# Minibinder design against a HipA N-terminal domain-containing protein

A phenylalanine near the N terminus stood out in this site, with side chains from three binder helices gathered around it. It belonged to the target, a HipA N-terminal domain-containing protein from Bacteroidota. All structures and binding outcomes here were predictions, with no experimental measurements behind them.

Target sequence: MMFKNIFYRFLKNEEQEDLYIPESSDTFFALFYKDLIIGKLSVKNGVWEFRYSESFKNQDIVQKIIDFPDTEKIYISDKLWPFFAHRIPGLAQPSVKKIIEEENIDHDNEVDLLKRFGHKSIANPFELTPELG

Starting minibinder, 83 residues: SEREKRFWLKAFQTILDLDVQNGFITKKEADQRDSGMKDLLEENLARAMKVTLRAAARLIKQSPMSMEEILDIIDRNIAKALN

A model of the two together, with the target as the first chain:
Amino acid sequence: MMFKNIFYRFLKNEEQEDLYIPESSDTFFALFYKDLIIGKLSVKNGVWEFRYSESFKNQDIVQKIIDFPDTEKIYISDKLWPFFAHRIPGLAQPSVKKIIEEENIDHDNEVDLLKRFGHKSIANPFELTPELG
Amino acid sequence: SEREKRFWLKAFQTILDLDVQNGFITKKEADQRDSGMKDLLEENLARAMKVTLRAAARLIKQSPMSMEEILDIIDRNIAKALN
């Protein structure tokens, strides 16, 4: 089977689904422990990537994240990993709904939700900061 | 199957090679992404296929090369790898 035929079918399905994915030109986040950059999280056209920074790899004080055991790999997924996704609170909570309404946040846009709600986690000390273009 | 994994890995590696040739990523970054895709292929082939197709679409949108030229290169490299 030829790759081109699979690709043409893929394009047809994308057009027919009329899928609204907010097109952001490359969105980036930096993951920090205090002032140490641990790694970078990015998303392009629905594809998430995470990688450790060179600064993290050159130190022994902060241990690698259990979810990302290989410090030399770029992790790639079409779904946001739980390590990051769990930073977004339940959208049904009254206080969260109020923020979403008042700030006109698209509750279907995971990138926008991560930007607004994802800075801190109760499960780990790492802070996730959107990078401004 | 192992044949399907080799098919998709070679498609992804070809996309990485073209990304490097066009200056979109460095060779070091391509090698790191290659390592990530190898693991993804073992863990979830369907997801690896989707990631590869999206990577091809991104390359085609950004590259001065035509869609047909890129797809032909990918198919030629797959054919060589599966022989």

Binder helices 1, 3 and 4 enclosed that phenylalanine, target F3, and its helical neighbours I6 and F7. Helix 2 and part of helix 3 lay along the target's loop and strand from K73 to K79. Each candidate carried one swap and was compared with the template, the best design up to that point.

## 1. G to D at position 36

Binder G36, in helix 2, only grazed target K73 and I74. With aspartate engineered in, the target was predicted to find the binder an essentially unchanged partner, and the template stayed. D36 made no lasting contact. The pose shifted, and helix 2 lost its salt bridges to target R51 and E49 and its Q32 packing on target I74. These losses did not explain the even result.

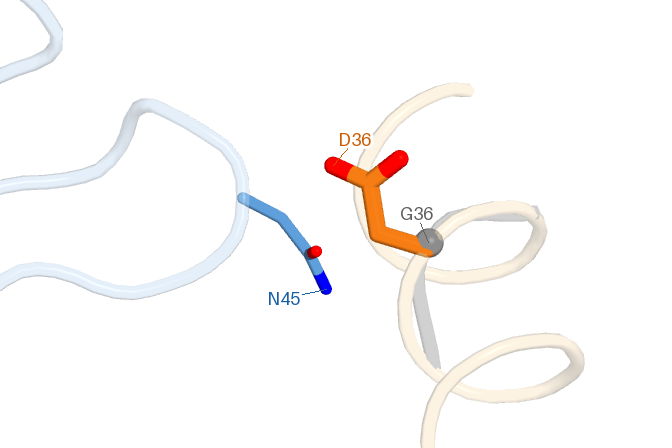
G to D at position 36 near target N45, with the old binder laid onto the new pose and, as in all close-ups, the old side chain gray, the new one orange and target residues blue. Only one of the repeated predictions is pictured each time, with dashes for its possible hydrogen bonds; the text follows the consensus of the predictions, so the two can differ.

## 2. I to E at position 60

Binder I60, in helix 3, rested against target F7. In predicted binding, glutamate was neither a gain nor a loss, and it was not kept. E60 left the ring, and binder M67 left target L11. New polar contacts, including a salt bridge from binder E68 to target K4, may have offset the lost packing.

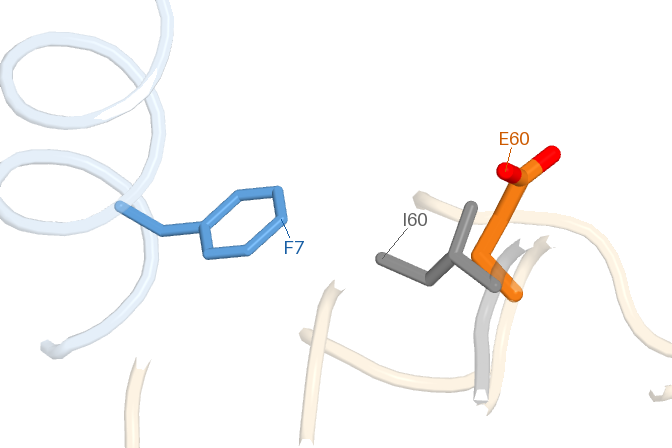
I to E at position 60, with target F7.

## 3. R to H at position 47

Binder R47, in helix 3, lay against target D78 and K79, pairing with the acid but bringing its positive charge near the lysine. The histidine variant was modelled as an about equally effective binder, so the template stood. H47 still packed on both residues. Giving up an attraction and a repulsion together plausibly left little net change.

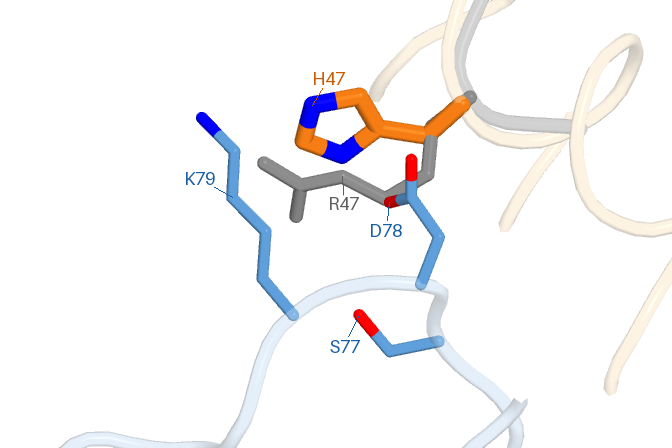
R to H at position 47, with target S77, D78 and K79.

## 4. V to A at position 51

Binder V51, in helix 3, packed against target I76 and S77. The predicted call for alanine was no real effect on binding, and valine stayed. A51 merely brushed target V47, and binder K50 lost its salt bridge to target D78. Small gains elsewhere, such as binder F7 meeting target M1, may have compensated.

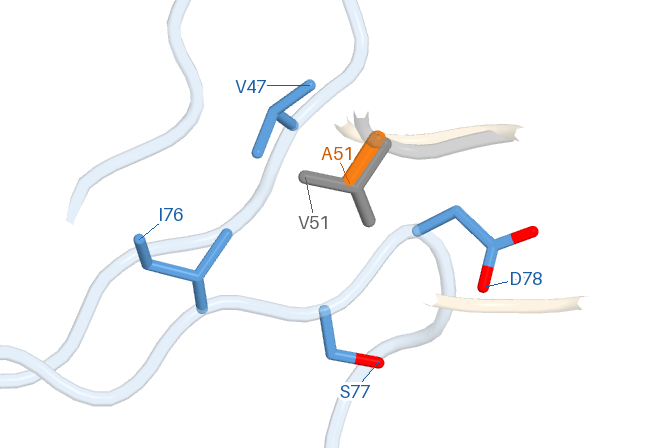
V to A at position 51, with target V47, I76, S77 and D78.

## 5. D to K at position 39

Binder D39, in helix 2, leaned on target K73 and formed a salt bridge with it. As far as computed binding went, reversing the charge was neutral, and the swap was dropped. K39 found no stable partner, the pose moved, and helix 2 shed the same contacts as in candidate 1. The K73 bridge appeared dispensable, though the altered pose made that uncertain.

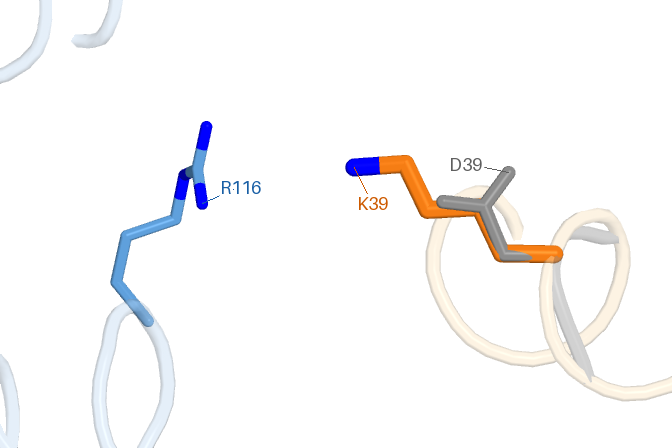
D to K at position 39 near target R116, with the old binder laid onto the new pose.

## 6. G to S at position 36

Binder G36 had no side chain to offer nearby target K73 and I74. With serine there, the target was predicted to find a far tighter partner, and this candidate became the template. S36 hydrogen-bonded to the backbone of target I74 and packed on I76. Binder E29 also settled against I74, and Q32 bonded to the backbone of target E72. A small hydroxyl side chain probably anchored helix 2 without crowding it, something the charged aspartate had not managed.

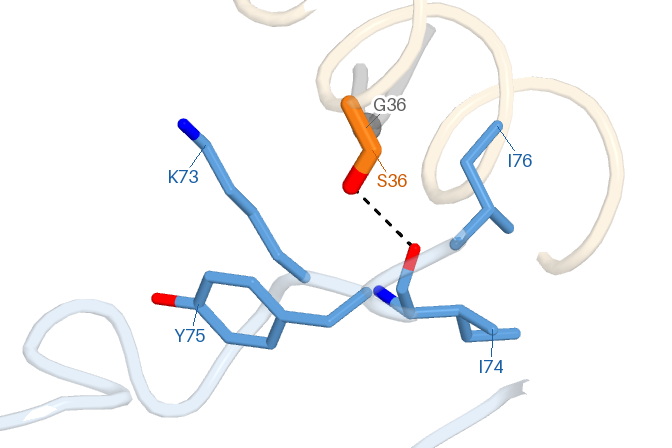
G to S at position 36, with target K73, I74, Y75 and I76.

## 7. S to Y at position 35

Binder S35, in helix 2, sat against target K73. In predicted binding, tyrosine was a large step backward, and serine stayed. Y35 hardly reached the lysine. The ring may have been too bulky for this close approach, but the contacts did not account for so large a drop.

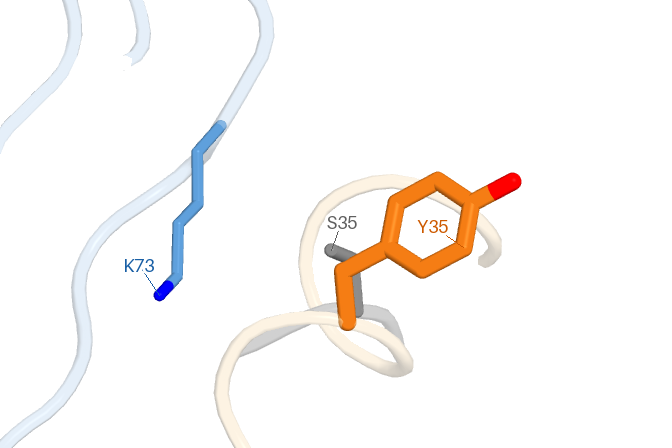
S to Y at position 35, with target K73.

## 8. E to S at position 29

Binder E29, in helix 2, formed a salt bridge with target R51 and packed on I74. The serine variant was computed to be a much weaker binder and was discarded. S29 was barely in touch with either residue. Glutamate likely supplied both the reach and the charge needed here, at least with helix 2 seated as it was in this template.

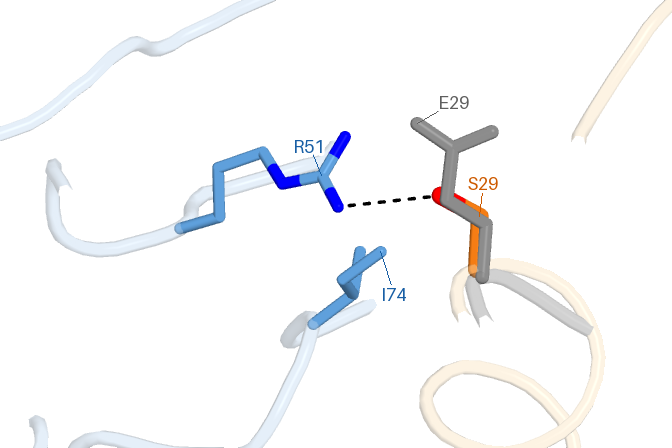
E to S at position 29, with target R51 and I74.

## 9. R to S at position 47

In this template, binder R47 hydrogen-bonded to target S77, paired with D78 and packed on both D78 and the like-charged K79. The predicted call for serine was enhanced binding, and the swap was carried forward alongside S36. S47 made a hydrogen bond to D78. It probably helped by keeping a polar link without a positive charge beside K79. Histidine had also removed the repulsion, on the earlier template, but had made no such bond.

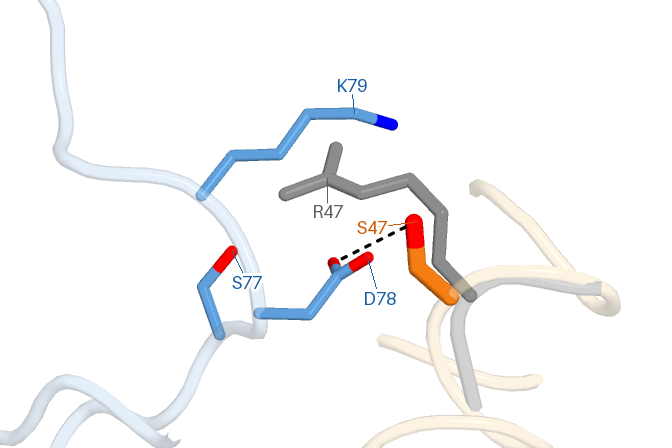
R to S at position 47, with target S77, D78 and K79.

## 10. R to I at position 33

Binder R33, in helix 2, bridged to target E49 and packed on I74, but lay close to the positive K44 and R51. For modelled binding, isoleucine was beneficial, and it joined S36 and S47 in the template. I33 packed on both target I74 and I76, while binder S36 came off I76. Covering these nonpolar side chains and relieving the repulsion seemed to outweigh the lost salt bridge.

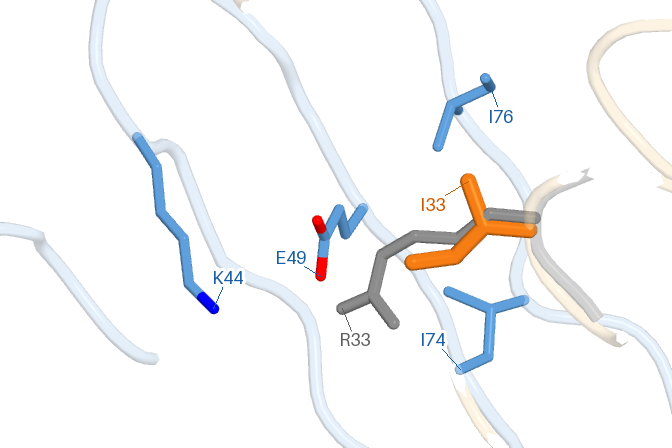
R to I at position 33, with target K44, E49, I74 and I76.

## 11. F to K at position 12

Binder F12, in helix 1, rested on target I76. Given lysine instead, the target was expected to find a much unchanged partner, so the template stood. K12 scarcely touched I76. The ring may have been redundant, since binder I33 and M37 also covered that residue.

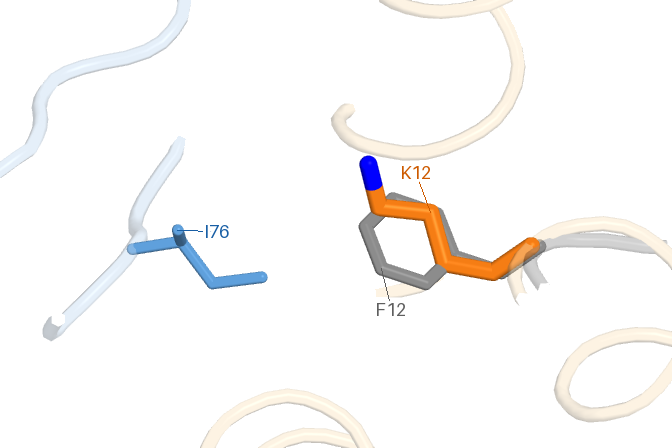
F to K at position 12, with target I76.

## 12. Q to E at position 13

Binder Q13, in helix 1, had no lasting contact with the target. Glutamate brought neither gain nor loss in predicted binding and was not adopted. E13 made no contact either, so the added charge presumably lay too far away to matter.

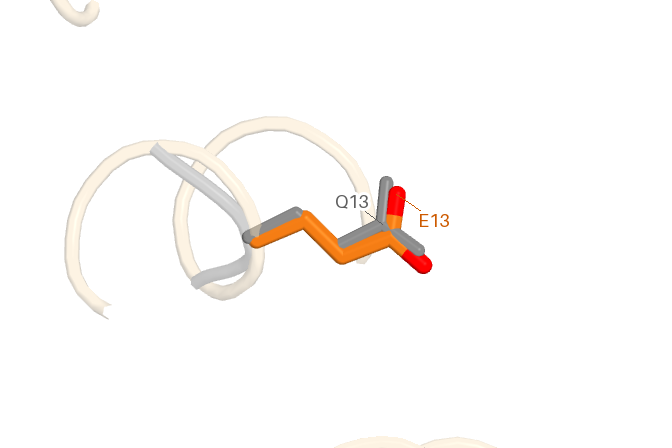
Q to E at position 13, with no target residue close enough to be drawn.

## 13. F to I at position 7

Binder F7, in helix 1, packed against target M1, F3 and I6. The isoleucine variant was predicted to bind about equally well, and the template was retained. I7 kept only M1, while binder E68 gained a salt bridge to target K4. Other binder residues around target F3 and I6 probably made the ring unnecessary.

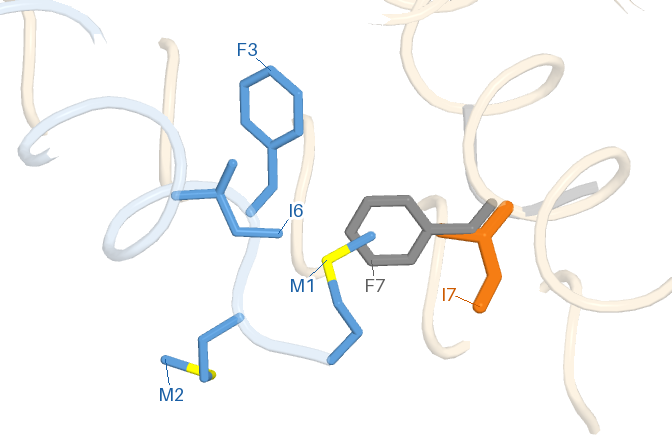
F to I at position 7, with target M1, M2, F3 and I6.

## 14. S to M at position 36

Binder S36 hydrogen-bonded to the backbone of target I74. The predicted call for methionine was sharply reduced binding, and serine stayed. M36 spread across target K73, I74, Y75 and I76, but the hydrogen bond vanished. Binder Q32 also lost its backbone bond to I74, S35 left K73, and M37 left I76. The long side chain likely propped helix 2 away from the target, gaining contacts at its neighbours' expense.

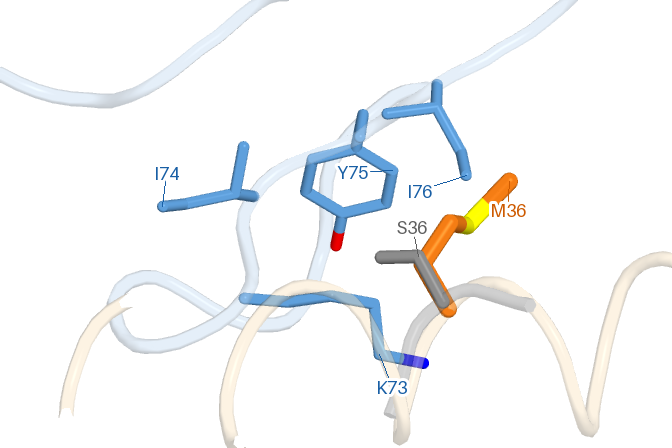
S to M at position 36, with target K73, I74, Y75 and I76.

## 15. S to D at position 47

Binder S47 hydrogen-bonded to target D78. For computed binding, aspartate was detrimental, and it was not kept. D47 bonded to target S77 and the backbone of D78, but placed its negative charge beside the D78 carboxylate. With an acid and a base side by side on the target, either charge at this position apparently met some repulsion.

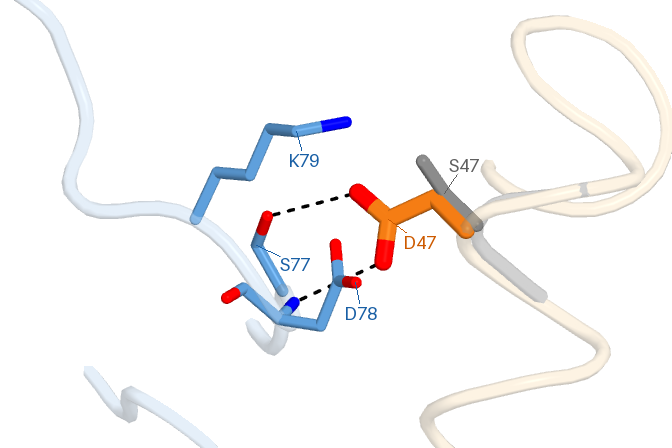
S to D at position 47, with target S77, D78 and K79.

## 16. E to D at position 68

Binder E68, in helix 4, held no steady contact in the template. With the shorter acid, the target was predicted to find an equivalent partner, and the template stayed. D68 hydrogen-bonded to target Y8, while binder R58 lost its contacts with target D26 and K44. These changes may have cancelled, or simply mattered little.

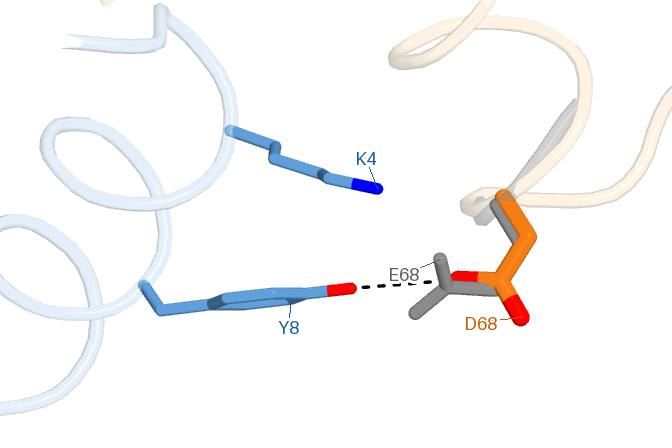
E to D at position 68, with target K4 and Y8.

## 17. R to H at position 54

Binder R54, in helix 3, packed on target F10, G46 and V47 and hydrogen-bonded to the backbone of G46, while its own backbone bonded to N45. In predicted binding, histidine was a step backward, so arginine stayed. H54 kept F10 and V47 and added a bond to the N45 backbone, but lost G46. Binder R58 also parted from target D26 and K44. Arginine's length probably let it lie on the nonpolar patch and still reach G46.

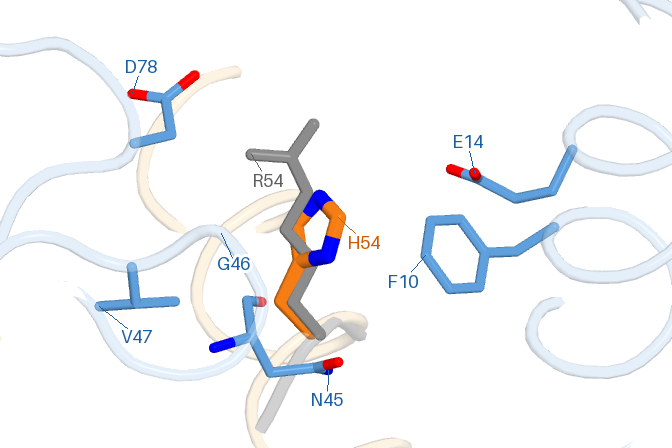
R to H at position 54, with target F10, E14, N45, G46, V47 and D78.

## 18. I to L at position 33

Binder I33 covered target I74 and I76. The leucine variant was modelled as a weaker binder and was set aside. L33 touched only I74. Binder S36 regained I76, but Q32 lost its backbone bond to I74 and S35 slipped off K73. Since the two side chains are isomers, isoleucine's branching near the backbone likely made the difference in seating helix 2.

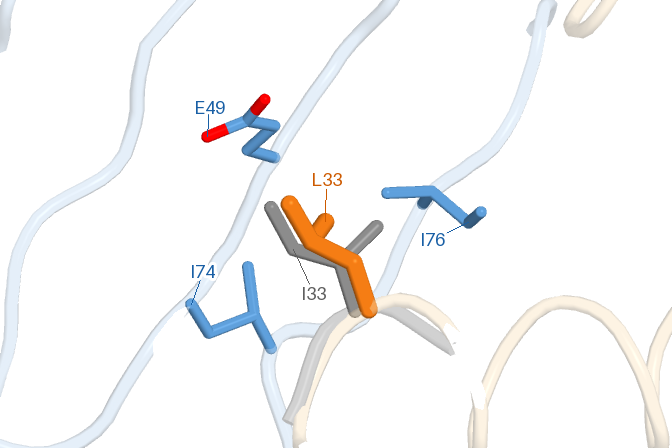
I to L at position 33, with target E49, I74 and I76.

## 19. F to L at position 7

Binder F7 lay on target M1, F3 and I6. The predicted call for leucine was no appreciable change in binding, and phenylalanine stayed. L7 had no persistent target contact. Together with the isoleucine result, this suggested that the position contributed little.

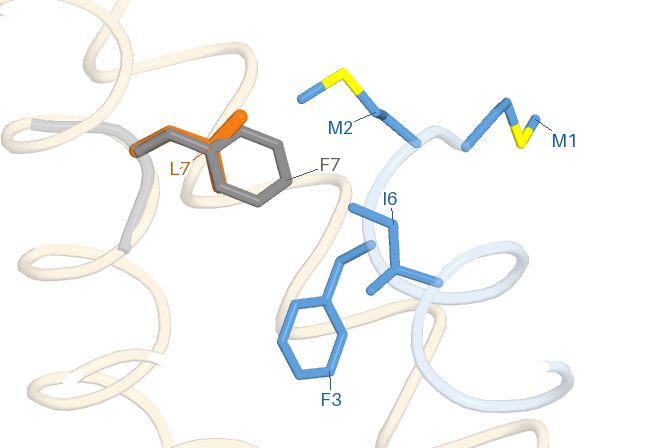
F to L at position 7, with target M1, M2, F3 and I6.

## The best design

Candidate 10 was the best overall, combining G to S at position 36, R to S at position 47 and R to I at position 33. It was predicted to bind far better than the starting design, with a confidently modelled interface.

Final sequence: SEREKRFWLKAFQTILDLDVQNGFITKKEADQIDSSMKDLLEENLASAMKVTLRAAARLIKQSPMSMEEILDIIDRNIAKALN

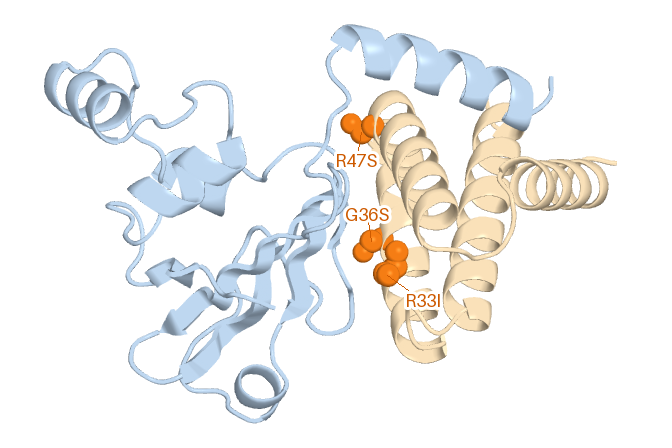
The whole final complex, with the target pale blue, the binder pale orange and the side chains that differ from the start as orange spheres.

## What the target wanted from a binder

The predictions favored a closely seated helix 2 against target I74 and I76. That meant a small serine at binder position 36 to bond with the target backbone, isoleucine at 33 to cover both nonpolar side chains, and glutamate at 29 to reach target R51. In helix 3, they favored a small neutral hydrogen-bonding residue at 47, beside target D78 and K79, and arginine at 54, reaching across target F10 and V47 to G46.

Binder W8, L53, A56 and L71 packed around target F3 and its helix in both the starting and final designs, but were never swapped, so their importance was inferred from structure alone. Positions 7, 12, 13, 39, 51, 60 and 68 tolerated the swaps tried. The predictions argued against bulk at 35 or 36, shorter side chains at 29 or 54, arginine or leucine at 33, and a charge at 47, especially an acid facing target D78.